# Fitting a two-helix minibinder to MraZ

Our starting design is a 68-residue minibinder that lays two helices against MraZ, a transcriptional regulator from Actinomycetota. Every structure and effect on binding here is an estimate from a prediction model, and none is measured.

Target sequence: MCKSGSRHERRRKVFLGEFRHTMDSKGRVVIPSKFRKELQQGCVVTKGLDNCLQILTKTNWLDESEKMASLPSTEKTSRQLRRALFSGAIDSKLDSAGRIQIPENLRKYSEIGINDDVTVTGSGPVIEIWSTKVWKKIQNDADKAFANINEVKG

Starting binder: MTEKEKEIEEIEYYMQVAENRIAYAKIKLEIAKKNGNEVEIDMAKFQLLRYEDFYDELAEKLEELKAQ

Here is the predicted structure of the unmutated complex.
């Protein structure tokens, strides 16, 4: 069924790409230049699934919060989910060199130490920051899941 | 290659990325259900919703571009 374009006024920014960087000595990560324009008015940095970090525009963060609120969850589970995702969330902005400061609690959650390799990915409405070691493990597990889905369907 | 053709190729690539993320979220959901972890169940459902919306949005953009 075709949509008439009722959502065109609220264009969600879509982030695409995968980039390799490092956590510098001051706990900063360079944001790929492809993503910087959309973050110039500020952003939210928060916890992601599987020990990654997420960076969202303020608009995308509101949209993702609405999606979370739409889940058919118990009141207790909804509070636990919101606490898990938002308890470490911070407002942030790019510095003049296009970097985002990652505070120590989020570095611990994401298992990214100073001078570690990080993978920065655009994956739809969010930018994700991963330890490159963890990212490689997740990609391997995803490849296995993809193969299993094809096997089940066919 | 034209700018339109580049945009089409990028969208098609990321529709595949979204499908892979959906598949991964489905596996995480099954693991979370097996473990009885309510928060992880809801996180997997949230991720599934996110990437299904992403896929649908990309599909709409692709149809619009091909109709130009």
């Amino acid at each position: 069924m075709c949509k008439s374009g009722s959502r065109h006024e609220r264009r969600r920014k879509v982030f695409l790409g995968e980039f390799r960087h490092t956590m510098d000595s001051k706990g900063r990560v360079v944001i790929p230049s492809k993503f910087r324009k959309e973050l110039q008015q500020g952003c939210v940095v928060t916890k992601g699934l599987d020990n990654c970090l997420q960076i969202l525009t303020k608009t995308n963060w509101l949209d993702e919060s609405e999606k979370m609120a739409s889940l058919p969850s118990t009141e207790k589970t909804s509070r636990q989910l919101r606490r898990a995702l938002f308890s470490g969330a911070i407002d942030s902005k790019l510095d003049s060199a296009g970097r985002i400061q990652i505070p120590e609690n989020l570095r611990k959650y994401s298992e990214i130490g100073i001078n570690d390799d990080v993978t920065v990915t655009g994956s739809g409405p969010v930018i994700e920051i991963w330890s490159t070691k963890v990212w490689k493990k997740i990609q391997n597990d995803a490849d296995k899941a993809f193969a299993n889905i094809n096997e089940v369907k066919g | 290659m034209t700018e339109k053709e580049k945009e089409i190729e990028e969208i098609e690539y990321y529709m595949q990325v979204a499908e892979n993320r959906i598949a991964y979220a489905k596996i995480k959901l099954e693991i979370a259900k097996k473990n009885g972890n309510e928060v992880e169940i809801d996180m997997a459902k949230f991720q599934l919703l996110r990437y299904e919306d992403f896929y649908d949005e990309l599909a709409e953009k692709l149809e619009e571009l091909k109709a130009q």

On the binder's first helix, Tyr14 rests on target Leu16 and Gly17, while Arg21 and Lys28 pair with target Glu128 and Asp50. On the second, Met43 and Phe46 cover a greasy patch around target Leu85, and Arg50 reaches target Glu64. Each variant is built on the best design so far, which we call the template.

## 1. Position 14

If we test histidine in place of Tyr14, it is predicted to come out far ahead of the starting design. The smaller ring still touches target Leu16 and Gly17 and hydrogen-bonds to the Gly17 backbone. Nearby, binder Tyr13 gains a hydrogen bond to target Glu18, and binder Val17 meets target Trp135. Perhaps histidine lets this helix settle more comfortably. This becomes our template.

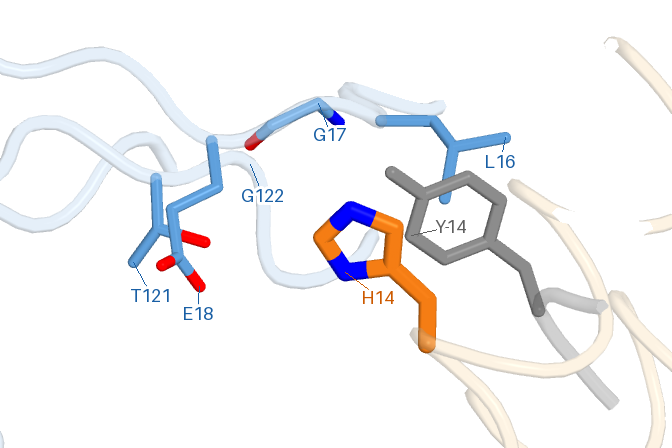
Histidine in place of Tyr14 near target Leu16, Gly17 and Glu18, with the old side chain gray, the new one orange and the target's residues blue. These views use one predicted model apiece and draw its polar contacts as dashes; the text follows the consensus of the predictions, so the two can differ.

## 2. Position 50

For histidine in place of Arg50, the computed effect on binding is strongly unfavorable. Arginine forms a salt bridge with target Glu64, hydrogen-bonds to target Gln54 and lies against target Leu49 and Val126. Histidine, shorter and mostly uncharged, bonds to target Ser123 instead, which apparently cannot compensate.

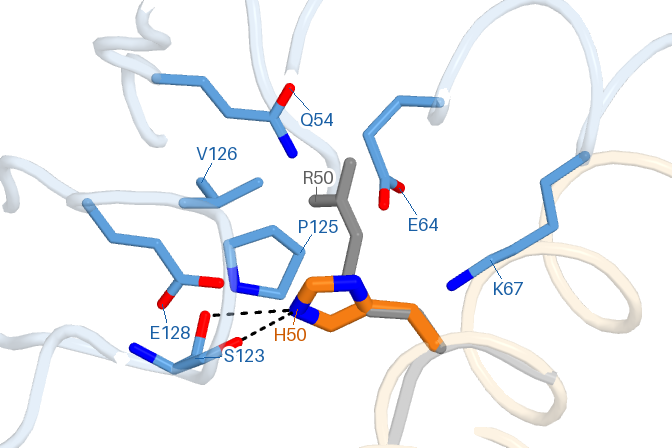
Histidine in place of Arg50, with target Gln54, Glu64 and Ser123.

## 3. Position 13

The expected effect of methionine in place of Tyr13 is much weaker binding. Tyrosine leans on target Glu18 and hydrogen-bonds to it, whereas methionine has no hydroxyl and finds no lasting partner. Binder His14 also loses target Gly17, and binder Val17 loses target Trp135, suggesting that Tyr13 steadies this whole stretch.

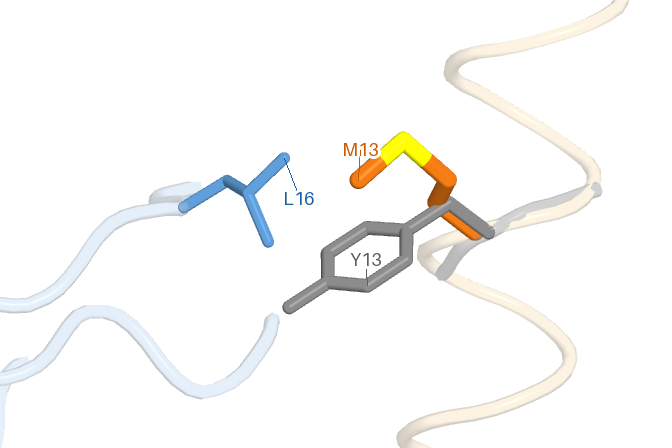
Methionine in place of Tyr13 near target Leu16, with the old binder laid onto the new pose.

## 4. Position 50

With tyrosine in place of Arg50, we predict a variant far behind the template. The ring touches target Pro125 and bonds to the backbone of target Ser123, but the links to target Glu64 and Gln54 disappear. Length and a hydroxyl seem a poor substitute for a positive charge.

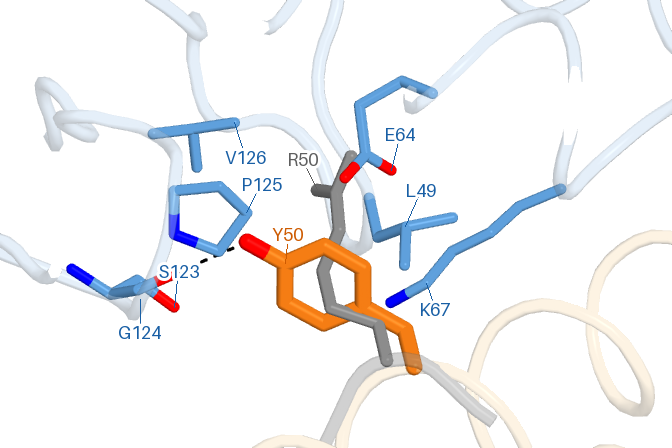
Tyrosine in place of Arg50, with target Glu64, Ser123 and Pro125.

## 5. Position 50

Glutamate in place of Arg50 has a strongly unfavorable predicted effect. It makes a salt bridge with target Lys67, but also puts a negative charge beside target Glu64. Arginine's attraction there probably turns into repulsion.

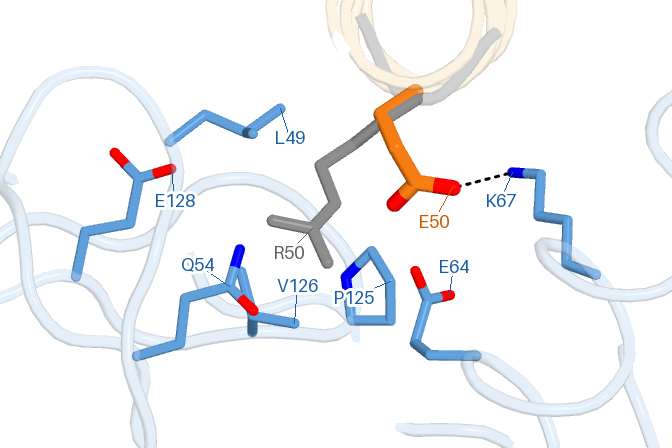
Glutamate in place of Arg50, with target Glu64 and Lys67.

## 6. Positions 16, 20, 43 and 51

Now we put tyrosine in place of both Gln16 and Asn20, leucine in place of Met43, and phenylalanine in place of Tyr51. The expected effect is stronger binding.

Tyr16 only grazes target Asp143, where glutamine had no regular contact. Tyr20 stays on target Ala142 but gives up asparagine's hydrogen bonds to target Gln139 and Asp143. Leu43 trades target Leu49 for Ala84, keeping Leu81 and Leu85. Phe51 stays against target Ser123, without the hydroxyl that bonded to target Glu128.

Nonpolar fit may outweigh the lost hydrogen bonds, but we cannot credit any single replacement. All four enter the template.

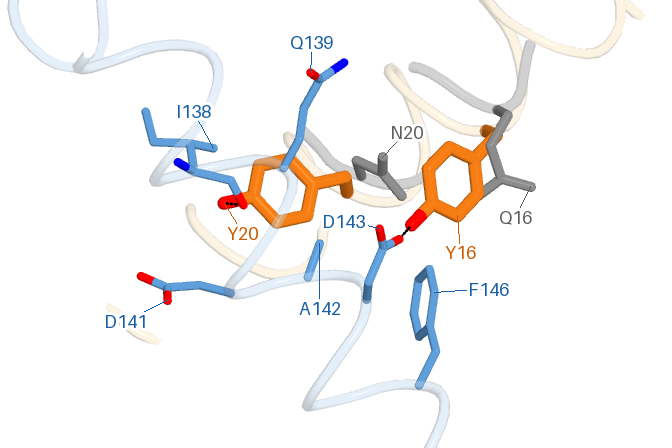
Tyrosines in place of Asn20 and Gln16, with target Gln139, Ala142 and Asp143.

## 7. Position 50

If we test histidine in place of Arg50 on this new template, it is predicted to fall behind. Again it bonds to target Ser123 and gives up target Glu64 and Gln54. The preference for arginine seems to survive the surrounding changes.

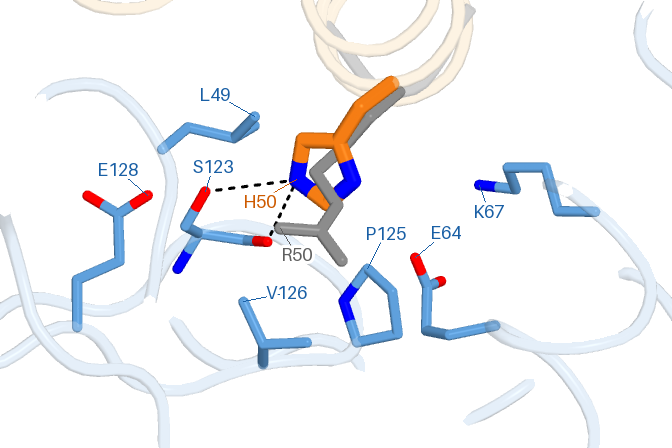
Histidine in place of Arg50, with target Glu64, Ser123 and Pro125.

## 8. Positions 21, 28, 42 and 46

Take tyrosine in place of Arg21, glutamate in place of both Lys28 and Asp42, and methionine in place of Phe46. The computed effect is strongly unfavorable, and the binder shifts.

Tyr21 loses arginine's salt bridges to target Asp50 and Glu128, while Glu28 sets a like charge beside that same Asp50. Met46 touches target Met68 and Phe86 but abandons most of the ring's partners. Glu42 gains a salt bridge to target Arg82, apparently too little to offset the rest.

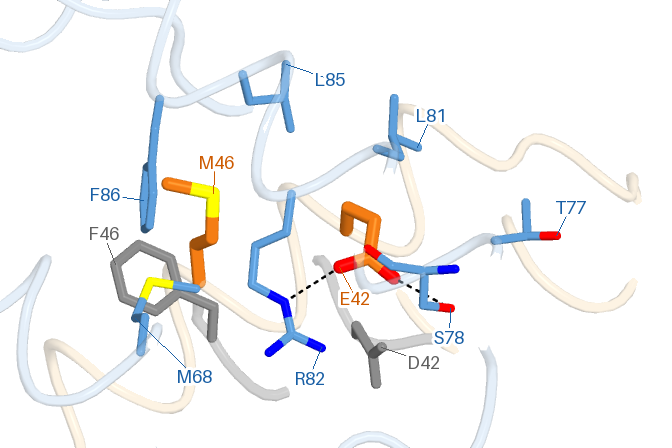
Methionine in place of Phe46 and glutamate in place of Asp42, with target Met68, Arg82 and Phe86.

## 9. Positions 21, 47, 49 and 50

Here we have glutamine in place of Arg21, leucine in place of Gln47, isoleucine in place of Leu49, and methionine in place of Arg50. Binding is expected to get much weaker. No reliable placement emerges, so we cannot read new contacts. Removing both arginines and Gln47 plausibly strips away the pairing with target Asp50, Glu64 and Glu128.

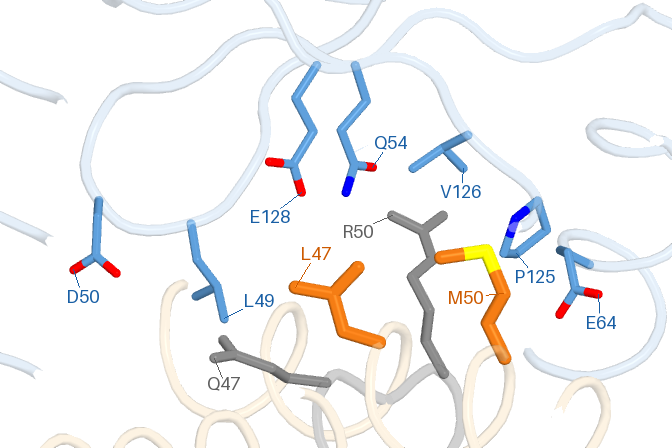
Methionine in place of Arg50 and leucine in place of Gln47, with target Asp50, Gln54 and Glu64.

## 10. Positions 10, 49, 53 and 57

Consider proline in place of Glu10, isoleucine in place of Leu49, glutamate in place of Asp53, and arginine in place of Glu57. This variant is predicted to trail the template by far.

Pro10 loses target Leu16 and the salt bridge to target Lys34, and proline may also disturb the helix. Ile49 loses target Lys67 and only brushes target Leu71. Glu53 preserves the salt bridge to target Lys67, while Arg57 skims target Val14, where glutamate rested, and target Arg12. The blame could be shared.

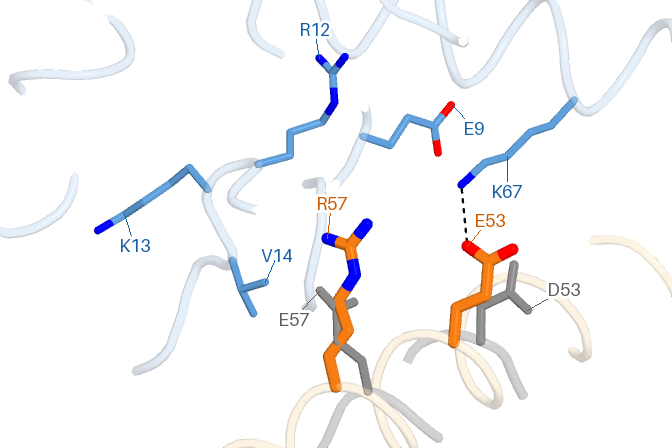
Arginine in place of Glu57 and glutamate in place of Asp53, with target Arg12, Val14 and Lys67.

## 11. Positions 20, 28, 47 and 50

Next come arginine in place of Tyr20, glutamine in place of Lys28, leucine in place of Gln47, and isoleucine in place of Arg50. The modelled effect is strongly unfavorable.

Arg20 adds a salt bridge to target Asp143. However, binder positions 28 and 47 both release target Asp50, as does the unchanged Arg21. Ile50 touches just target Pro125. A gain at the rim seems unable to repay these central losses.

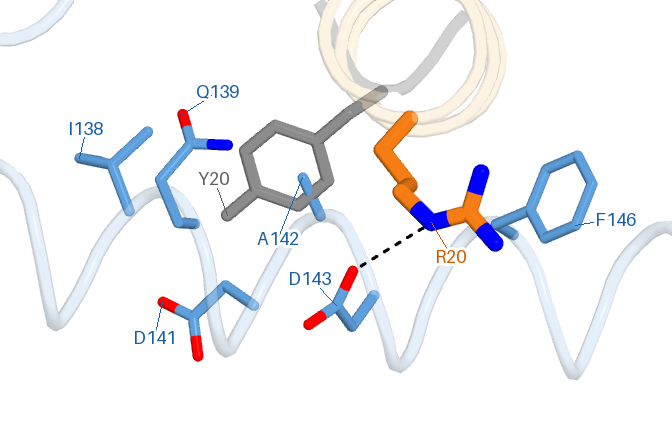
Arginine in place of Tyr20, with target Ala142, Asp143 and Phe146.

## 12. Positions 11, 20, 46 and 50

With alanine in place of Ile11, lysine in place of Tyr20, tyrosine in place of Phe46, and glutamate in place of Arg50, we expect much weaker binding.

Ala11 loses a faint touch on target Leu16, and Lys20 pairs with target Asp143. Tyr46 hydrogen-bonds to target Glu64 but leaves target Leu49 and Lys67. Glu50 again crowds Glu64 with like charge, and its solo result on the earlier template makes it our leading suspect.

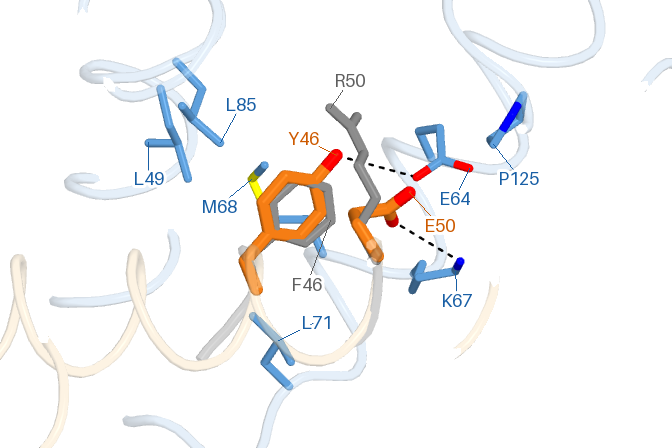
Tyrosine in place of Phe46 and glutamate in place of Arg50, with target Glu64, Lys67 and Met68.

## 13. Position 24

If we test lysine in place of Tyr24, it is predicted to come out behind the template. The ring lies on target Ile138, while lysine holds no persistent contact, despite acidic target residues nearby. A broad face probably suits this spot better than a flexible charged chain.

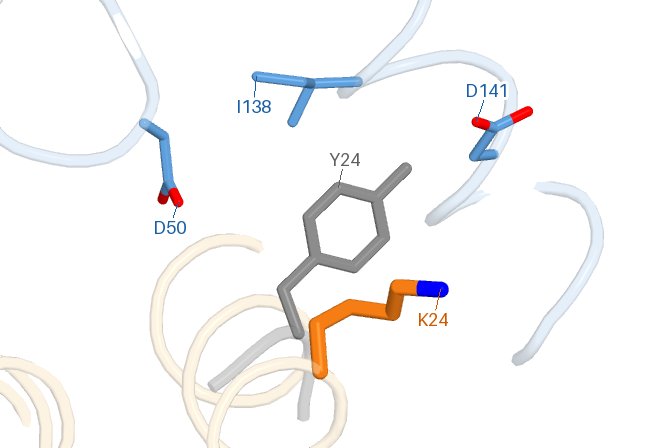
Lysine in place of Tyr24, with target Asp50, Ile138 and Asp141.

## 14. Position 24

For methionine in place of Tyr24, the computed effect is unfavorable. It too loses target Ile138, and binder Phe46 slips off target Leu49 and Leu71. Since charged and greasy chains both fall short, the ring's shape may be what counts.

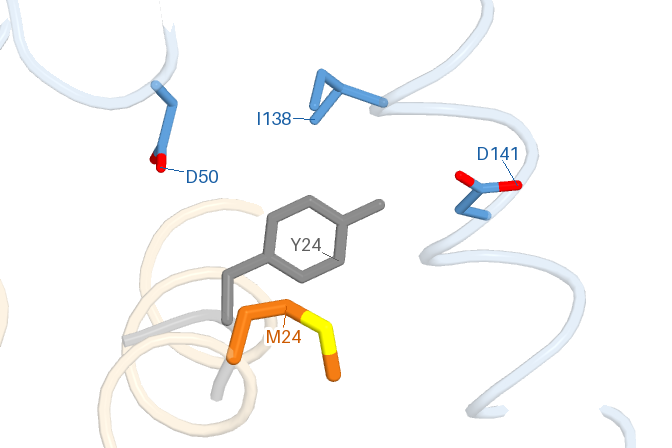
Methionine in place of Tyr24, with target Asp50, Ile138 and Asp141.

## 15. Position 51

The expected effect of tryptophan in place of Phe51 is much weaker binding. The larger ring keeps target Ser123 and adds target Glu128, yet binder Phe46 and Arg50 both lose target Leu49. Extra bulk may pry its neighbors away.

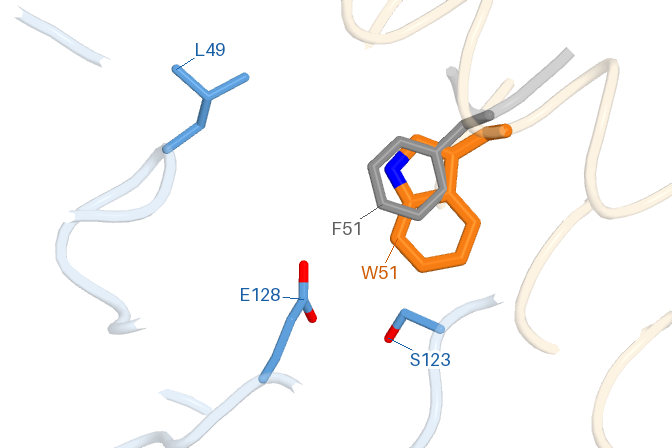
Tryptophan in place of Phe51, with target Leu49, Ser123 and Glu128.

## 16. Position 46

With leucine in place of Phe46, we predict a variant behind the template. Phenylalanine spans target Leu49, Lys67, Met68, Leu71 and Leu85, whereas leucine keeps only Met68. It is suitably hydrophobic, but probably too small for this patch.

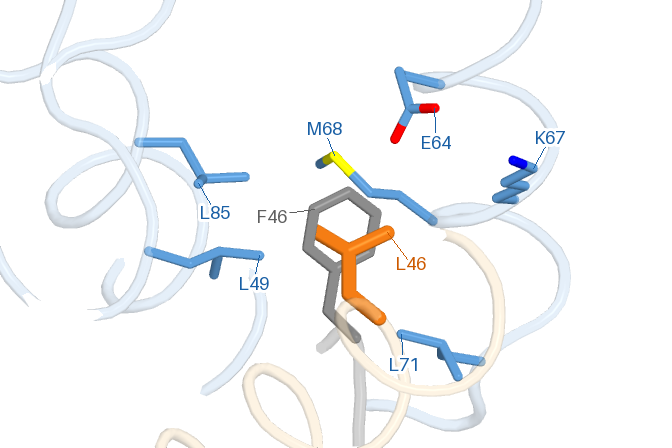
Leucine in place of Phe46, with target Leu49, Met68, Leu71 and Leu85.

## 17. Position 47

Phenylalanine in place of Gln47 has an unfavorable predicted effect. The ring keeps target Leu49 and adds target Gly48, Gln54 and Leu85, but cannot make glutamine's hydrogen bond to target Asp50. Binder Arg21 loses that aspartate too. Here the polar network seems worth more than added packing.

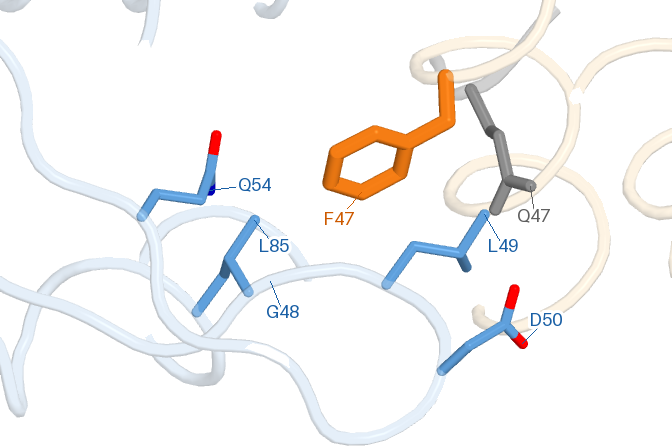
Phenylalanine in place of Gln47, with target Leu49, Asp50, Gln54 and Leu85.

## 18. Positions 16, 21, 43 and 50

Take methionine in place of Tyr16, asparagine in place of Arg21, glutamate in place of Leu43, and leucine in place of Arg50. We expect much weaker binding, and the binder adopts a different pose.

Met16 loses a marginal contact, and Asn21 forfeits arginine's salt bridges. Glu43 brings charge to a greasy patch and scarcely reaches it. Leu50 touches target Glu64 without pairing with it. Several anchors go together, so we cannot apportion the loss.

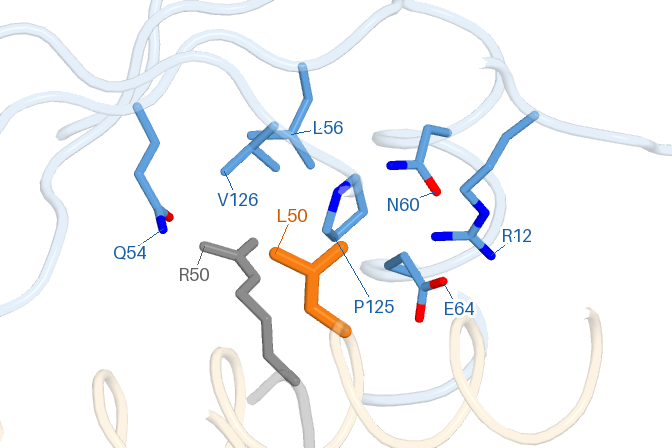
Leucine in place of Arg50, with target Gln54, Glu64, Pro125 and Val126.

## What MraZ wants from a binder

The best design overall is variant 6, carrying His14, Tyr16, Tyr20, Leu43 and Phe51. Its modelled interface is confident, and its predicted binding is far better than that of the start.

Final binder: MTEKEKEIEEIEYHMYVAEYRIAYAKIKLEIAKKNGNEVEIDLAKFQLLRFEDFYDELAEKLEELKAQ

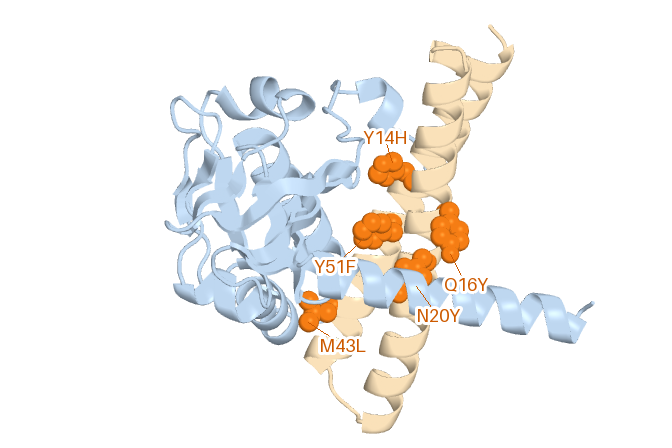
The whole final complex, with the target pale blue, the binder pale orange and the side chains that differ from the start as orange spheres.

On the binder's first helix, the predictions favor histidine over tyrosine at 14, tyrosine at 13 for target Glu18, and a ring at 24 for target Ile138. On the second, they favor phenylalanine at 46, with Leu43 beside it on the greasy patch, and a ring smaller than tryptophan at 51. Leu43, Phe51, Tyr16 and Tyr20 are supported only as a group.

Toward the target's acidic residues, the predictions favor Arg50 for Glu64 and Gln47 for Asp50. Binder Arg21 and Lys28 also look worth keeping, though we never change either alone. The predictions discourage negative charge facing these acids, flexible chains in place of the rings at 13, 24 and 46, and added bulk at the expense of the polar network.